User: How can a binder grip exposed hydrophobic side chains while also satisfying the acids and backbone groups around them? That is the problem at this site on the Spermatogenesis-associated protein 20-like TRX domain-containing protein from Campylobacterota.

Target: MGTYLYDFDEEIVKQKSVKFEGFEKALQRAKKEDKIIMIEAMSRTCHFCRKMEREVMIDTEVIRAIERDFIPVSIDISTHALPLGLKAELTPSFIFIDKYGNVLGNIPGAWGKQDFLALLKEAKEAAKSKKAKK

Starting 74-residue minibinder: QEDLEEEIMRELRRYARERGLKNLLEAIIEIMKEAGVDFDPSHVDESSYEEIIRVLARMAAFKLRRLMKRRRRQ

Co-folded model of the target and the binder:
């Protein structure tokens, strides 16, 4: 599980990163755990994707925020289609999908820590709004 | 939020009309690099540029919402 990664004794393992899942498993988990799917549309040649992985996705506060409320999914759009007929031509792009399959947001950009945390917060607020309408 | 995005869209469309699509794309390339987005303009033309400027408008609107929240605290 992800819990033991936070309690490692060695310095090398302090370099934690967000763990990504496949979309079908992510949808099942999102339903079971009442979480939001976060798709990172990326590619292997995407310099800014790597920059964000090195500088933001390893940040403990960011990791904790993602794990609390989201199920992260990474999709290389140069080799794979996005699920649900979604399209993204820019990398990185962050697409938020609720447990019902509704798109809550789609924002491209390699965001700094504070902006990325705010993006996560906006996705959570959008998910609450769709629940309230039901 | 949608009002802000649409305001930005109007300005980008005006830029394209006044300065031409080529000049718009050159400016977009620089803006995209600074915003940390990989962008390939090779397939953008008069029929497809609207999609690209809407992406820019979404990014800009998000950033402006962040800045407006900070200014309310001042």
């Amino acid at each position: 599980m992800g819990t033991y990664l936070y309690d490692f004794d060695e310095e090398i393992v302090k370099q934690k990163s967000v763990k990504f899942e496949g979309f079908e498993k992510a949808l099942q988990r999102a339903k079971k755990e009442d979480k939001i799917i976060m798709i990172e549309a990326m590619s292997r040649t995407c310099h800014f994707c790597r920059k964000m992985e090195r500088e933001v996705m390893i940040d403990t506060e960011v990791i904790r925020a993602i794990e609390r409320d989201f199920i992260p999914v990474s999709i290389d759009i140069s080799t794979h289609a996005l699920p649900l007929g979604l399209k993204a031509e820019l990398t990185p792009s962050f697409i938020f999908i609720d447990k019902y399959g509704n798109v809550l947001g789609n924002i491209p950009g390699a965001w700094g820590k504070q902006d990325f945390l705010a993006l996560l917060k906006e996705a959570k607020e959008a998910a609450k709004s769709k629940k309230a309408k039901k | 939020q949608e009002d802000l995005e649409e305001e930005i869209m109007r300005e980008l469309r005006r830029y394209a009309r006044e300065r031409g699509l080529k000049n718009l794309l050159e400016a977009i390339i620089e803006i995209m690099k600074e915003a940390g987005v990989d962008f390939d303009p090779s397939h953008v033309d008069e029929s497809s540029y609207e999609e690209i400027i809407r992406v820019l408008a979404r990014m800009a609107a998000f950033k402006l919402r962040r800045l407006m929240k900070r200014r309310r605290r001042q």

Advisor: The binder meets it mainly with a loop and helix 3. All structures and binding effects here are computed, not measured.

User: Is binding enhanced by changing the binder's tyrosine 49 to glutamate and glutamate 51 to arginine?

Advisor: No, predicted binding is diminished. In helix 3, Tyr49 has no steady contact, and Glu51 sits near the target's like-charged Glu89. Arginine looks suitable there, but the variant cannot be placed reliably, and the contacts don't explain the loss.

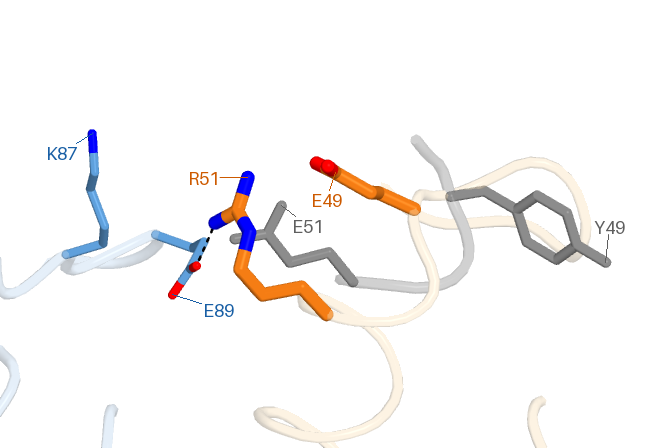
Glutamate 51 to arginine and tyrosine 49 to glutamate near target Lys87 and Glu89, with old side chains gray, new ones orange and target residues blue. Dashes in these pictures mark polar contacts in a single prediction; a bond that most other predictions lack is treated as absent in the text.

User: Do methionine 32 to glutamine and arginine 65 to lysine leave affinity intact?

Advisor: No, predicted affinity drops. Met32 in helix 2 rests against target Leu90, while Arg65 in helix 3 pairs with target Glu122. The new arrangement is uncertain; either added polarity or lysine's shorter reach could hurt.

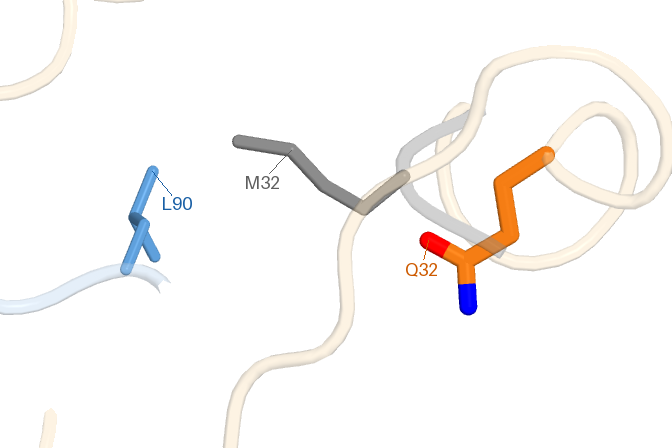
Methionine 32 to glutamine beside target Leu90, overlaid on the earlier pose.

User: For tighter binding, is lysine 63 to glutamate with arginine 66 to glutamine worth synthesizing?

Advisor: No, it is predicted to bind far worse. Both original helix 3 residues form salt bridges with target Asp115. Removing their positive charges and adding an acid plausibly turns attraction into repulsion.

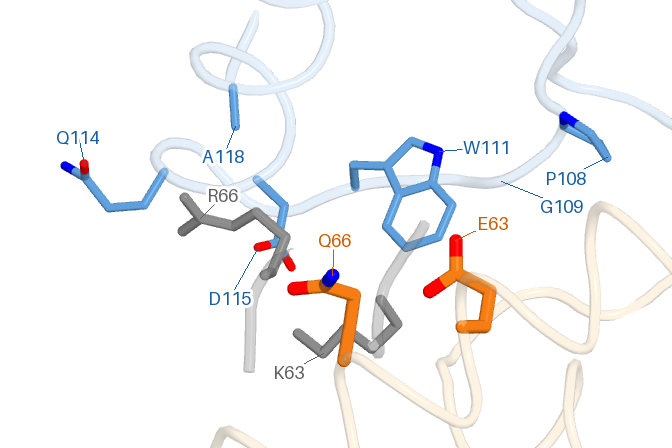
Lysine 63 to glutamate and arginine 66 to glutamine near target Trp111 and Asp115, overlaid on the earlier pose.

User: Do glycine 36 to alanine, isoleucine 52 to valine and arginine 58 to valine enhance binding?

Advisor: No, modelled binding weakens. The loop's Gly36 makes a backbone hydrogen bond with target Ala110, whereas Ile52 and Arg58 in helix 3 only graze the target. The loop may need glycine's flexibility, but no dependable structure confirms this.

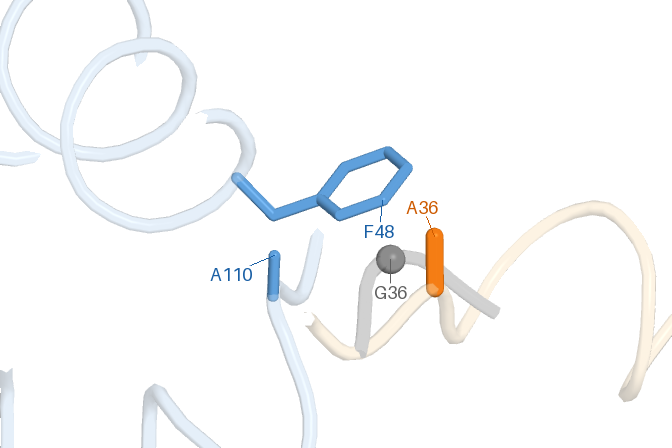
Glycine 36 to alanine near target Phe48 and Ala110.

User: Does affinity survive arginine 58 to glutamine, methionine 59 to phenylalanine and phenylalanine 62 to histidine?

Advisor: No, computed affinity falls. In helix 3, Met59 covers target Pro108 and Trp111, and Phe62 lies against target Trp111, Ala118 and Leu119. A rigid ring at 59 or a polar one at 62 may fit this hydrophobic patch poorly.

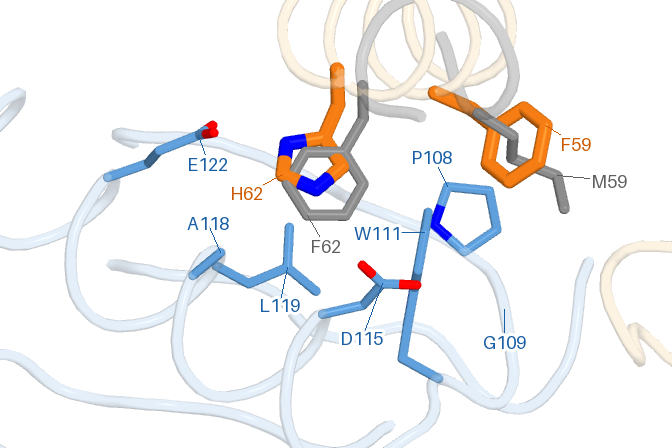
Methionine 59 to phenylalanine and phenylalanine 62 to histidine near target Pro108, Trp111 and Leu119.

User: Is it worth making glycine 36 to isoleucine, lysine 63 to histidine and arginine 66 to phenylalanine?

Advisor: No, expect much weaker binding. This trial removes both salt-bridge partners of target Asp115 and may also crowd the loop against target Ala110. The effects cannot be separated.

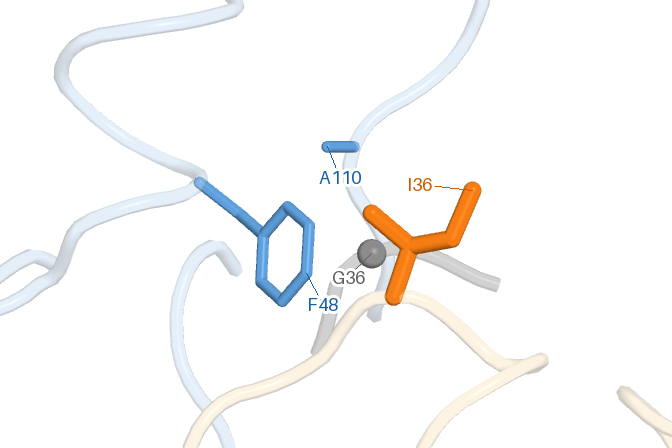
Glycine 36 to isoleucine near target Phe48 and Ala110.

User: Is binding enhanced by isoleucine 52 to threonine, arginine 58 to isoleucine and methionine 59 to glutamate?

Advisor: No, predicted binding is greatly diminished. Of the three original residues, only Met59 makes substantial contact. A charge against target Pro108 and Trp111 is a likely cost, though the variant's placement is unresolved.

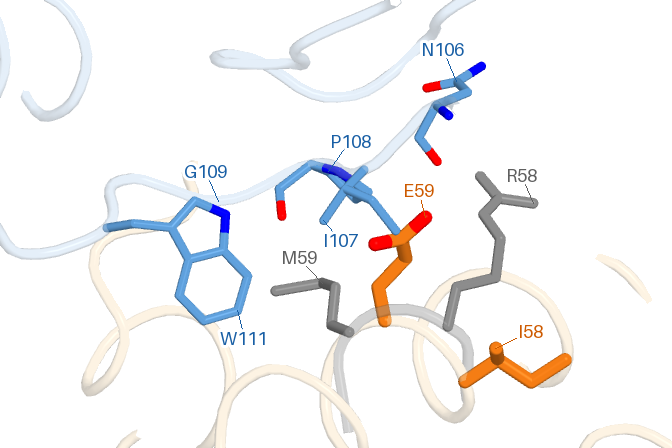
Methionine 59 to glutamate and arginine 58 to isoleucine near target Asn106, Pro108 and Trp111, overlaid on the earlier pose.

User: Do glycine 36 to valine and aspartate 38 to isoleucine leave affinity intact?

Advisor: No, predicted affinity drops sharply. The loop's Asp38 touches target Phe48 and hydrogen-bonds to the backbone of target His47. Isoleucine's side chain cannot make that bond, and valine may strain the loop. The starting design remains the running best.

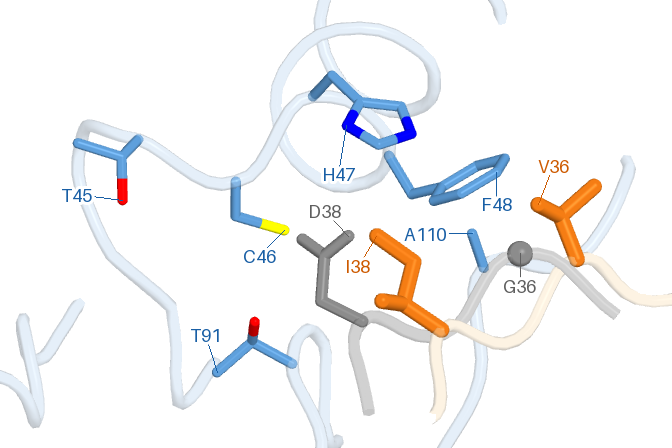
Aspartate 38 to isoleucine and glycine 36 to valine near target His47, Phe48 and Ala110.

User: Is serine 42 to valine with isoleucine 52 to threonine worth synthesizing?

Advisor: Yes, likely: predicted binding is far better, and both substitutions enter the running best. Ser42 has no steady contact, but Val42 nestles against target Ile77, Leu90 and Thr91 and makes a backbone hydrogen bond with target Glu89. Position 52 still only brushes that glutamate, suggesting a new loop anchor drives the gain, though neither substitution is isolated.

The binder also shifts. Its backbone bonding to target Ala110 passes from Ala35 and Gly36 to Asp38. Met32 leaves target Leu90, Val37 reaches target Trp111, and Asp40 meets target Phe48.

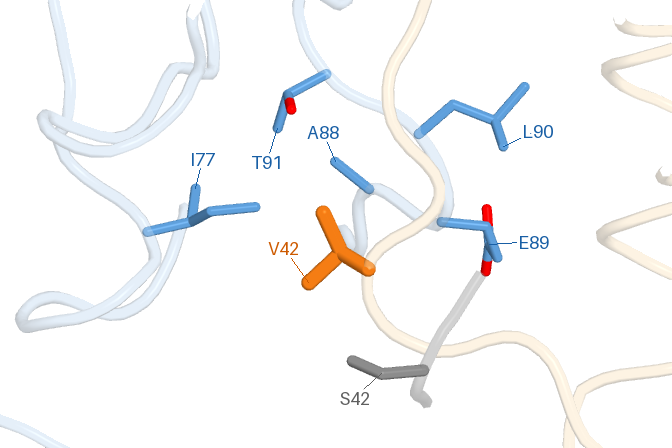
Serine 42 to valine near target Ile77, Glu89, Leu90 and Thr91, with the old binder overlaid on the new pose.

User: Do aspartate 38 to serine, histidine 43 to tyrosine and arginine 58 to histidine enhance binding?

Advisor: No, computed binding is much weaker. In the running best, Asp38 and His43 bond through their backbones to target Ala110 and Glu89, respectively, and Arg58 hydrogen-bonds to the backbone of target Asn106. A disturbed loop or shorter reach at 58 could be responsible.

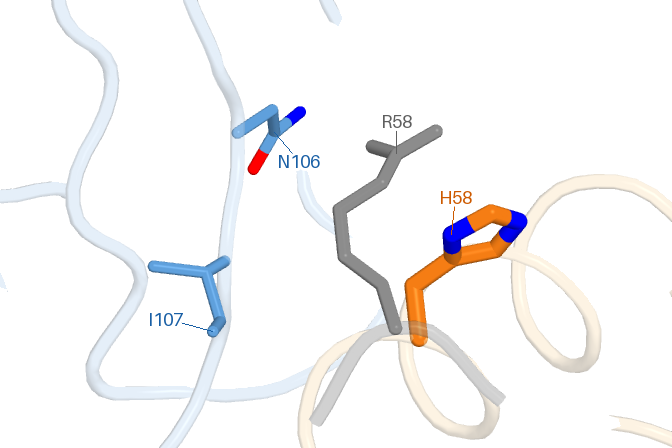
Arginine 58 to histidine near target Asn106 and Ile107, overlaid on the earlier pose.

User: Is affinity preserved with arginine 58 to methionine and arginine 66 to asparagine?

Advisor: No, predicted affinity falls steeply. Arg66 pairs with target Asp115 and bonds to the backbone of target Gln114. Asparagine lacks its charge and length, and methionine cannot replace Arg58's hydrogen bond, so both may contribute.

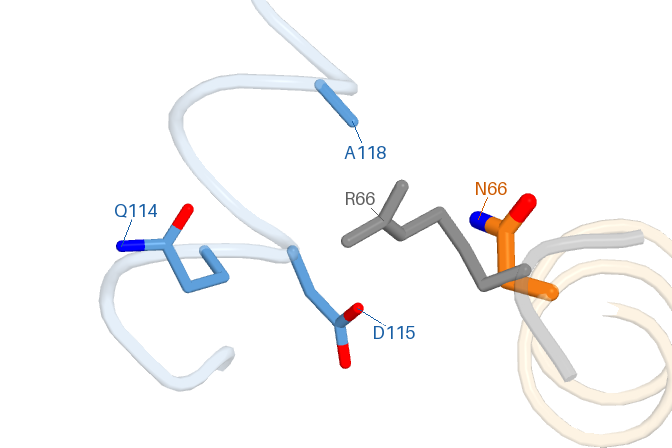
Arginine 66 to asparagine near target Gln114, Asp115 and Ala118, overlaid on the earlier pose.

User: Would valine 55 to serine with arginine 71 to leucine be worth making?

Advisor: Yes, probably: modelled binding improves, and both are carried forward. In helix 3, Val55 touches target Pro108, whereas Ser55 hydrogen-bonds to target Glu89 and, along with binder Leu56, contacts target Leu90. A small hydroxyl may suit this partly polar spot. Position 71 has no lasting contact either way.

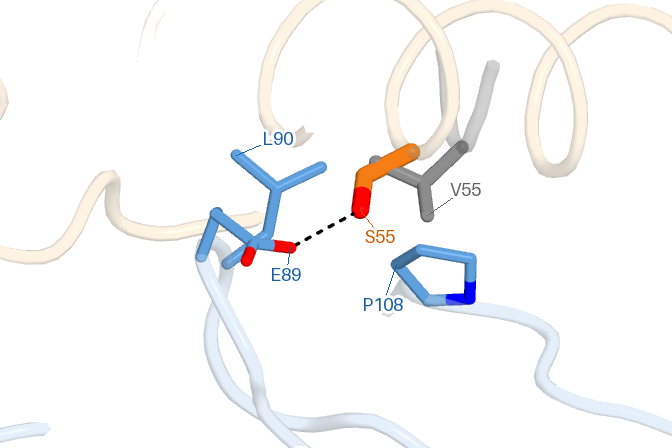
Valine 55 to serine near target Glu89, Leu90 and Pro108.

User: Is binding enhanced by aspartate 40 to glutamate, glutamate 51 to arginine and alanine 60 to methionine?

Advisor: Yes, predicted binding is enhanced, and all three join the running best. Glu40 keeps the loop's contacts with target Phe48 and Thr91, while its longer side chain reaches target Cys46 and bonds to the backbone of target His47. Arg51 forms a salt bridge with target Glu89 and touches target Lys87. Position 60 still makes no steady contact.

Arg51 also appears in the unfavorable first trial, so its companion substitutions or the shifted pose may matter.

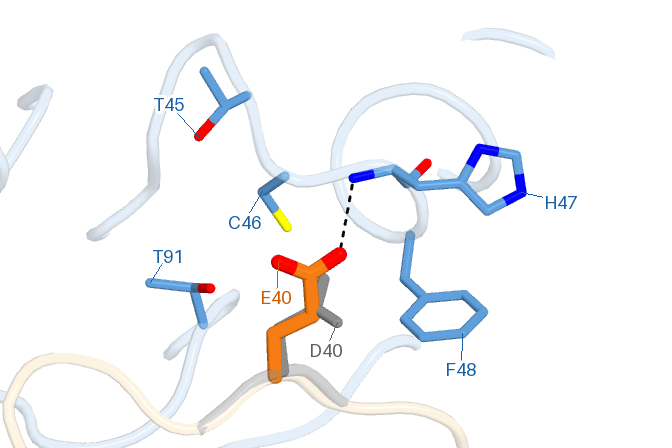
Aspartate 40 to glutamate near target Cys46, His47, Phe48 and Thr91.

User: Do glutamate 34 to lysine and lysine 69 to glutamate leave affinity intact?

Advisor: Yes, predicted affinity is about the same. These positions, in helices 2 and 3, have no steady target contact with either charge. Neither substitution is kept.

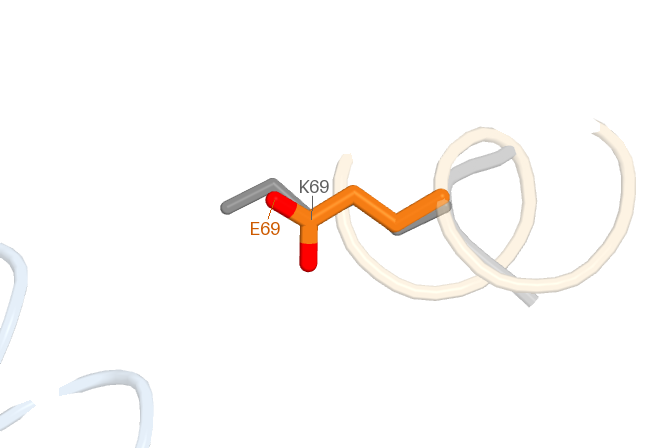
Lysine 69 to glutamate, with no target residue close enough to draw.

User: Is it worth synthesizing glutamate 40 to lysine, valine 42 to leucine and methionine 59 to glutamine?

Advisor: No, it is expected to bind far worse. The substitutions reverse the charge by target His47, add bulk by target Ile77 and add polarity by target Trp111. Without a trustworthy pose, none can be singled out.

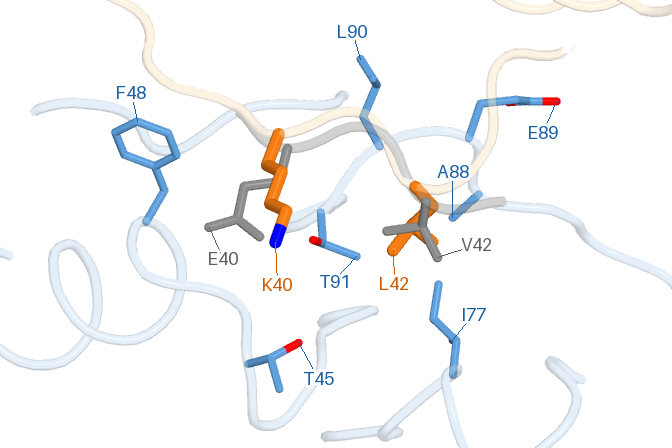
Glutamate 40 to lysine and valine 42 to leucine near target Phe48, Ile77 and Thr91.

User: Do valine 42 to histidine, threonine 52 to valine and arginine 73 to glycine enhance binding?

Advisor: No, predicted binding is essentially unaltered, so the running best stands. His42 keeps the backbone bond to target Glu89 and contact with target Ile77, trading target Thr91 for Ser78. Val52 settles against that glutamate while Ser55 loses its bond to it, perhaps balancing out. Position 73 stays uninvolved.

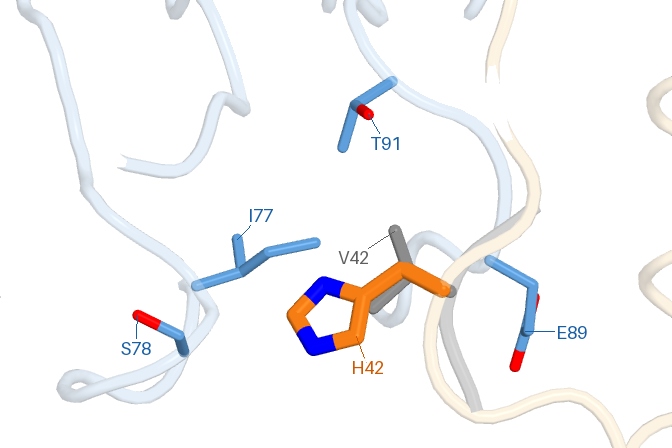
Valine 42 to histidine near target Ile77, Ser78, Glu89 and Thr91.

User: Which design is best overall?

Advisor: It combines Glu40, Val42, Arg51, Thr52, Ser55, Met60 and Leu71, with a confidently modelled interface and far better predicted binding than the start.

Final design: QEDLEEEIMRELRRYARERGLKNLLEAIIEIMKEAGVDFEPVHVDESSYERTIRSLARMMAFKLRRLMKRLRRQ

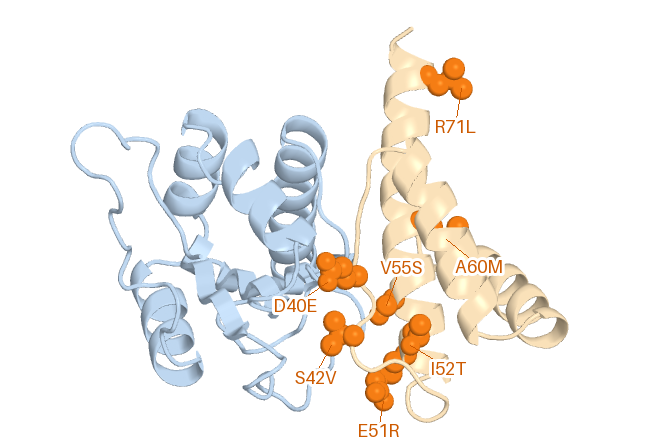
The final complex, with the target pale blue, the binder pale orange and side chains differing from the start as orange spheres.

User: What does this target want from a binder?

Advisor: The predictions favor a loop whose backbone at 38, 40 and 42 bonds to target Ala110, Thr91 and Glu89, respectively. Acids at 38 and 40 lie against target Phe48, and valine at 42 meets target Ile77, although histidine appears tolerated.

On helix 3, they favor hydrophobic Met59 and Phe62 over target Trp111, with Arg51 and Ser55 engaging target Glu89. Positive Lys63 and Arg66 pair with target Asp115, and Arg65 with target Glu122. Binder Phe39 and Leu56 cover target Leu90.

They argue against polar residues at 59 or 62, losing positive charge at 58, 63 or 66, and, in the starting pose, replacing Gly36. Every trial combines substitutions, so these individual preferences remain inferences.